Substitutions in an antibody Fv against a Nocardia AMP-binding enzyme

The target, an AMP-binding enzyme from Nocardia (possibly just one domain of it): DFQVKFRGQRIELGEIEAALLALPMVSQAVALVTGSALGDQLVAYAVPTPGNEIDPEWLRATLAETLPAYMVPAIVVALDAFPL

The starting Fv, with its heavy and light chains: VH: EVQLQESGPSLVKPSQTLSLTCSVTGDSVTVALRSWIRKFPGNKLEYMGYIRPSGSAYYHPSLKSRISITRDTSKNQYYLQLNSVTTEDTATYYCASEPKPVWGAGTTVTVSS VL: DIVLTQSPATLSVTPGDSVSLSCRASQSISIALHWYQQKSHESPRLLIKYANTLMSGIPSRFSGSGSGTDFTLSINSVETEDFGMYFCQQKYTPLSTFGGGTKLEIK

The site is a helical stretch of the target bearing Glu57, Trp58, Ala61 and Glu65, together with neighbouring loops that include Pro24 and Asp55. It offers exposed hydrophobic surface flanked by acidic side chains. Antibody residues are marked heavy or light and numbered sequentially along each chain. All structures and outcomes here come from computational prediction, so real binding may differ.

Light Tyr92Asn, in CDR-L3, is predicted to be neutral. The tyrosine rests against target Pro24, and the smaller asparagine keeps that contact, which suggests an aromatic ring is not essential for it. A hydrogen bond from light Lys49 to the backbone of target Glu65 disappears without an evident net cost. The starting Fv remains the best design so far.

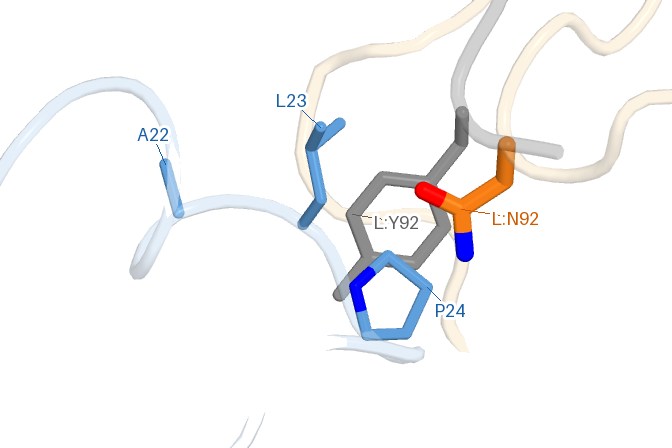
Light Tyr92Asn near target Ala22, Leu23 and Pro24, with the old side chain in gray, the new one in orange and target residues in blue. Throughout, dashed lines are the polar contacts of just the one model drawn; some don't hold up in repeat predictions, and the text doesn't count them.

Heavy Leu33Tyr is expected to reduce affinity sharply. This CDR-H1 leucine lies against target Trp58 and Ala61, a good hydrophobic match for an aliphatic side chain. With tyrosine, the complex can no longer be modelled reliably. A longer, rigid ring with a polar tip may not fit against the helix, and leucine stays.

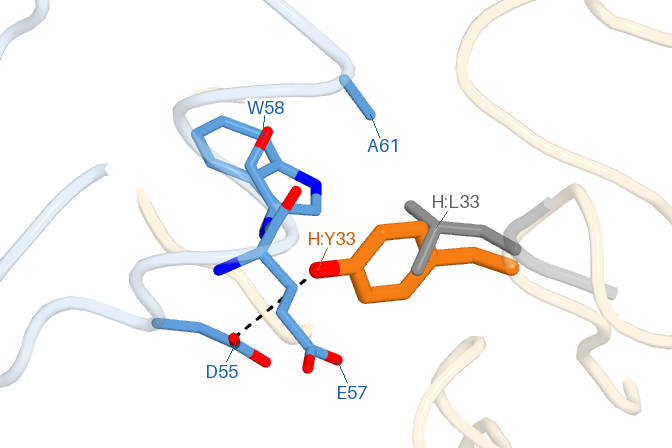
Heavy Leu33Tyr with target Asp55, Glu57, Trp58 and Ala61.

Heavy Glu98Asp, in CDR-H3, is predicted to be beneficial. The glutamate only grazes target Trp58, while the shorter aspartate sits near target Glu65. Neighbouring negative charges would normally be unfavourable, so the contacts do not explain the gain. This becomes the best design so far, and later designs inherit the aspartate.

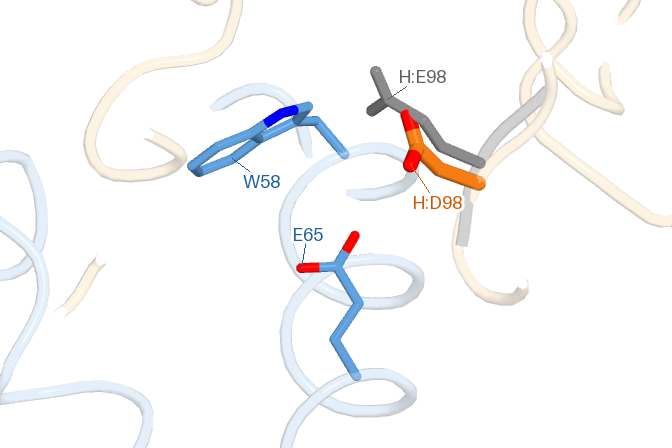
Heavy Glu98Asp with target Trp58 and Glu65.

For heavy Pro53Lys, the prediction is strongly deleterious. The proline, in CDR-H2, packs against target Glu57. Lysine might seem a natural partner for that acid, but no dependable binding pose emerges. Proline also restricts the backbone, and it may hold its neighbours, heavy Arg52 and heavy Ser54, in place for their polar contacts with target Asp55 and Glu57. The substitution is dropped.

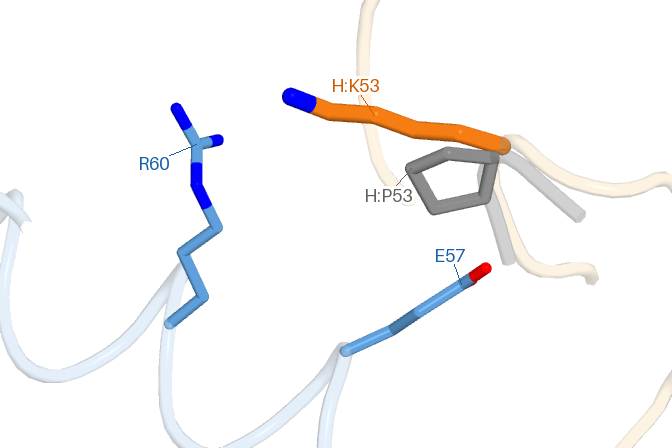
Heavy Pro53Lys with target Glu57 and Arg60.

Heavy Leu33Ile is expected to cause a large drop in affinity. Where leucine meets target Trp58 and Ala61, isoleucine leaves the placement of the antibody uncertain. The two are equally large and similarly hydrophobic, but isoleucine branches closer to the backbone. Taken with the tyrosine result, this suggests the position depends on leucine's particular shape, so it is retained.

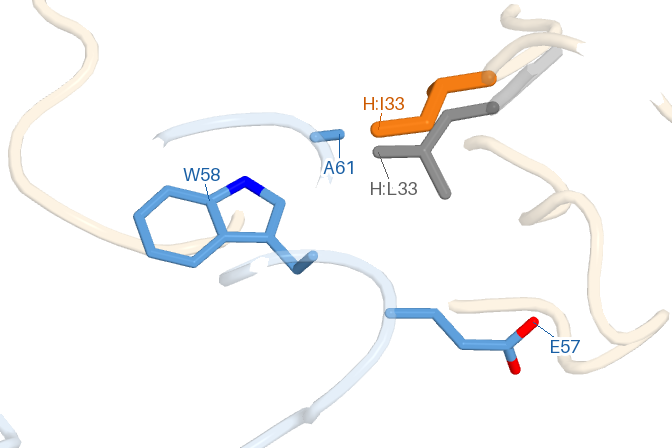
Heavy Leu33Ile, overlaid on the earlier design's pose, with target Glu57, Trp58 and Ala61.

Heavy Tyr50Trp is predicted to be highly deleterious and is not kept. This CDR-H2 tyrosine does two jobs, hydrogen bonding to target Asp55 and laying its ring against target Trp58. The tryptophan design has no trustworthy pose. An indole is bulkier and cannot put a hydrogen bond donor where the hydroxyl was, and either difference could matter.

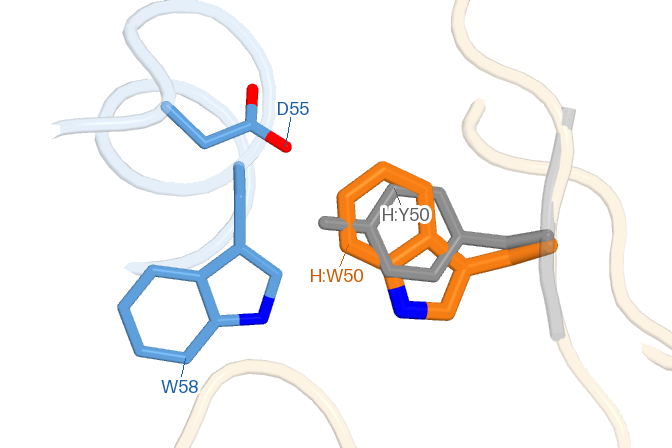
Heavy Tyr50Trp, overlaid on the earlier design's pose, with target Asp55 and Trp58.

Heavy Tyr50Phe is also expected to reduce affinity greatly. Phenylalanine retains the ring that meets target Trp58 and removes only the hydroxyl, yet the complex again cannot be placed with confidence. The hydrogen bond to target Asp55 is therefore the likeliest thing both replacements are missing. Tyrosine stays.

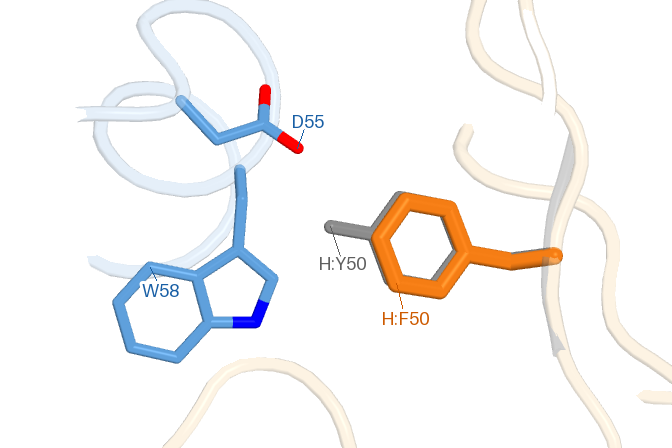
Heavy Tyr50Phe, overlaid on the earlier design's pose, with target Asp55 and Trp58.

With heavy Ser56Asn, predicted affinity falls steeply. The serine, also in CDR-H2, makes only a glancing contact with target Glu57, and the asparagine design yields no convincing pose. So faint a contact does not account for so large an effect, though a small residue may be needed for the loop's shape. Serine is kept.

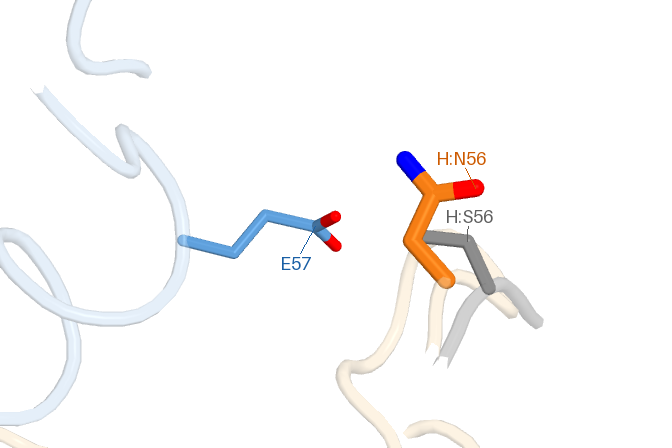
Heavy Ser56Asn, overlaid on the earlier design's pose, with target Glu57.

Heavy Pro53Leu is predicted to be deleterious, though less so than lysine. A pose survives, in which a backbone hydrogen bond to target Glu57 replaces proline's packing on that residue. Leucine has the backbone NH that proline lacks, but the new bond apparently does not make up for what is lost. Both substitutions here are consistent with a need for the compact, rigid ring, which is retained.

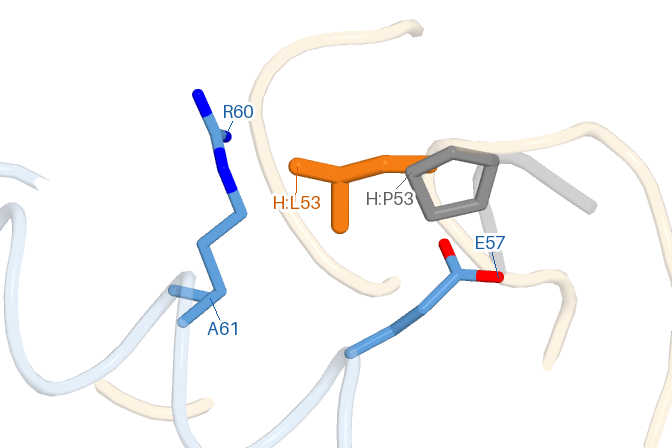
Heavy Pro53Leu with target Glu57, Arg60 and Ala61.

A strongly deleterious effect is predicted for heavy Asp98His. Histidine removes the negative charge that sat near target Glu65, which looks attractive on paper, but the model finds no reliable complex. Since aspartate outperforms both glutamate and histidine, a short acidic side chain may suit the CDR-H3 loop itself. Aspartate stays.

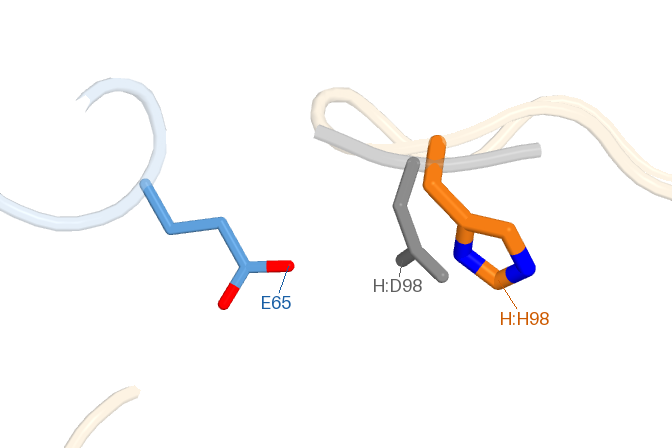
Heavy Asp98His, overlaid on the earlier design's pose, with target Glu65.

Light Pro94Phe is expected to weaken binding severely. This CDR-L3 proline packs against target Trp58, a common and favourable pairing of rings. With phenylalanine the binding mode becomes uncertain, perhaps because the larger ring crowds the interface or the loop loses its constraint. The design is set aside.

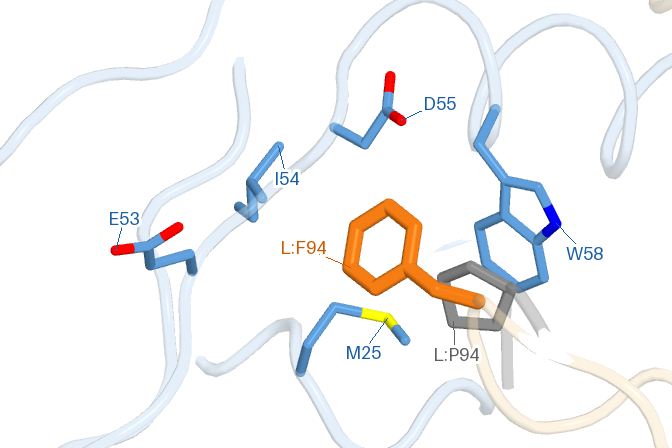
Light Pro94Phe, overlaid on the earlier design's pose, with target Met25, Glu53, Ile54, Asp55 and Trp58.

Light Ile31Thr, in CDR-L1, is expected to enhance affinity. Neither residue makes a consistent contact with the target, so the contacts offer no explanation. Threonine keeps the branched shape while being more polar, and any benefit is presumably indirect. It joins heavy Glu98Asp in the best design so far.

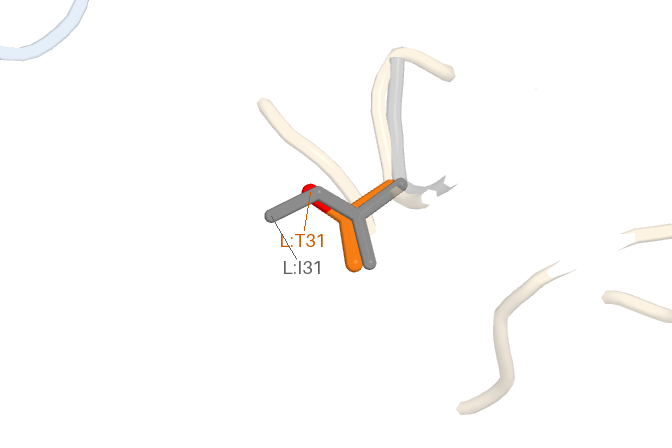
Light Ile31Thr, with no target residue close enough to be drawn.

Light Lys91Arg is predicted to be beneficial. The CDR-L3 lysine forms a salt bridge with target Glu65, whereas arginine gives that up and just brushes target Met25 and Trp58. The antibody also shifts on the target. Heavy Tyr58 gains a hydrogen bond to target Glu53, heavy Pro99 comes to rest on target Trp58, and heavy Tyr50 moves its packing from target Trp58 to Asp55. Heavy Leu33 loses touch with target Ala61, and heavy Asp98 is no longer close to target Glu65. The gain probably comes from this rearrangement more than from arginine's own contacts. The substitution is carried forward into the best design so far.

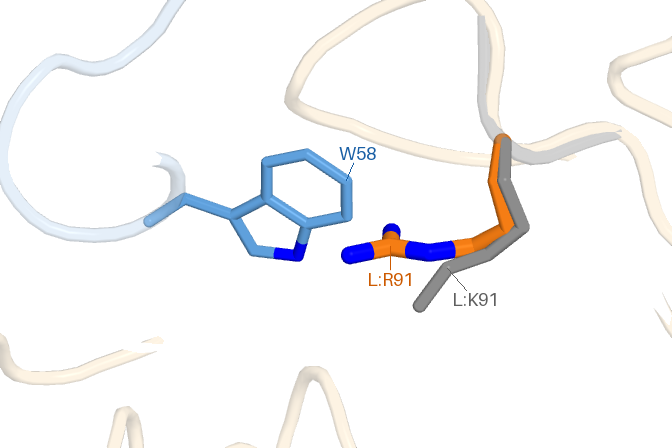
Light Lys91Arg with target Trp58, the old binder overlaid on the new pose.

Light Thr93Leu is expected to reduce affinity. The threonine, in CDR-L3, lightly touches target Asn52, while leucine skims target Pro24, Met25 and Trp58 without packing firmly. The pose shifts, undoing the new contacts of heavy Tyr50, heavy Tyr58 and heavy Pro99. Heavy Leu33 regains target Ala61, heavy Tyr50 returns to target Trp58, and heavy Asp98 is back beside target Glu65. That reversal plausibly explains the loss, and threonine is kept.

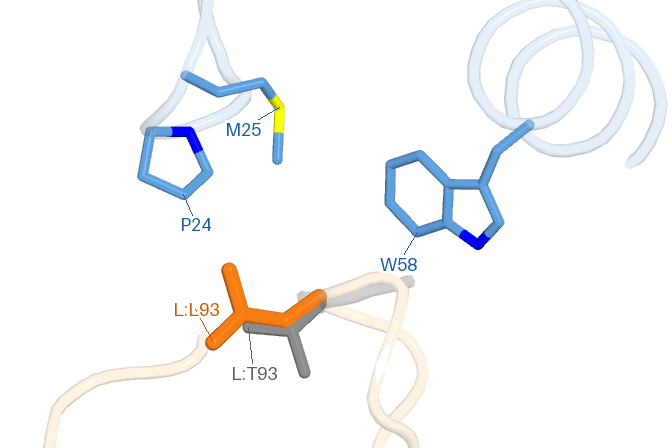
Light Thr93Leu with target Pro24, Met25 and Trp58, the old binder overlaid on the new pose.

Light Thr93Ser is predicted to be markedly deleterious. Serine trades the faint contact with target Asn52 for equally faint ones with target Met25 and Trp58. The pose slips much as it does with leucine, losing the same heavy chain contacts and restoring the older packing, although here light Lys49 regains its hydrogen bond to the backbone of target Glu65. Since both a larger and a smaller residue do worse, threonine's branched shape may support the shifted pose. The contacts do not show why serine costs more.

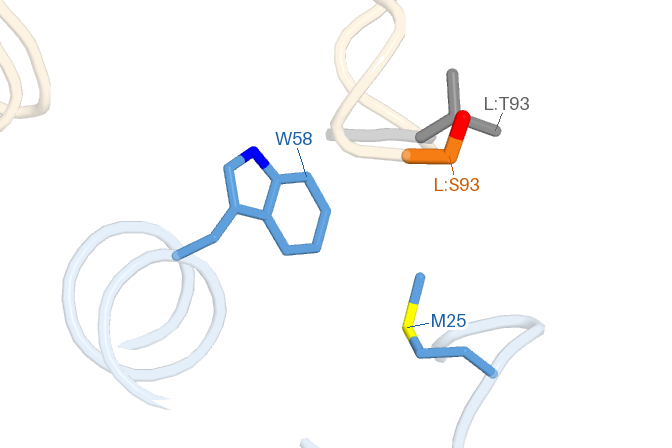
Light Thr93Ser with target Met25 and Trp58, the old binder overlaid on the new pose.

The best design overall is heavy Glu98Asp + light Ile31Thr + light Lys91Arg. It is predicted to bind far better than the starting Fv, with a confidently modelled interface.

Its sequence: VH: EVQLQESGPSLVKPSQTLSLTCSVTGDSVTVALRSWIRKFPGNKLEYMGYIRPSGSAYYHPSLKSRISITRDTSKNQYYLQLNSVTTEDTATYYCASDPKPVWGAGTTVTVSS VL: DIVLTQSPATLSVTPGDSVSLSCRASQSISTALHWYQQKSHESPRLLIKYANTLMSGIPSRFSGSGSGTDFTLSINSVETEDFGMYFCQQRYTPLSTFGGGTKLEIK

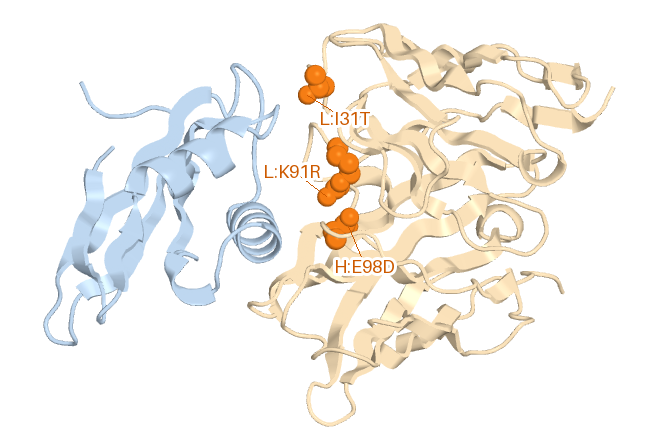
The whole final complex, with the target in pale blue, the binder in pale orange and side chains that differ from the start as orange spheres.

For this target, the predictions favor precise polar contacts to the acidic residues and compact hydrophobic side chains against the helix. Heavy Tyr50 gives its hydroxyl to target Asp55, heavy Arg52 forms a salt bridge with the same acid, and heavy Pro53 and heavy Ser54 meet target Glu57 by packing and hydrogen bonding respectively. Heavy Tyr58 bonds to target Glu53. Heavy Leu33 and heavy Pro99 cover target Trp58, with the proline also reaching target Ala61, Thr62 and Glu65. Of these heavy positions, only 33, 50 and 53 were varied, and each prefers its original residue.

The light chain covers the target's loops. Light Ala32, light Tyr50 and light Tyr92 surround target Pro24, and light Pro94 lies on target Glu53 and Ile54. In the final pose light Tyr92 also hydrogen bonds to target Thr49 and Asn52, so its earlier tolerance of asparagine may no longer hold.

Positions with little direct contact matter too, and the predictions favor Ser56 and Asp98 in the heavy chain and Thr31, Arg91 and Thr93 in the light. They argue against putting larger rings into the core, removing the heavy Tyr50 hydroxyl, replacing heavy Pro53 or light Pro94, and choosing a substitution on charge alone or because it looks conservative.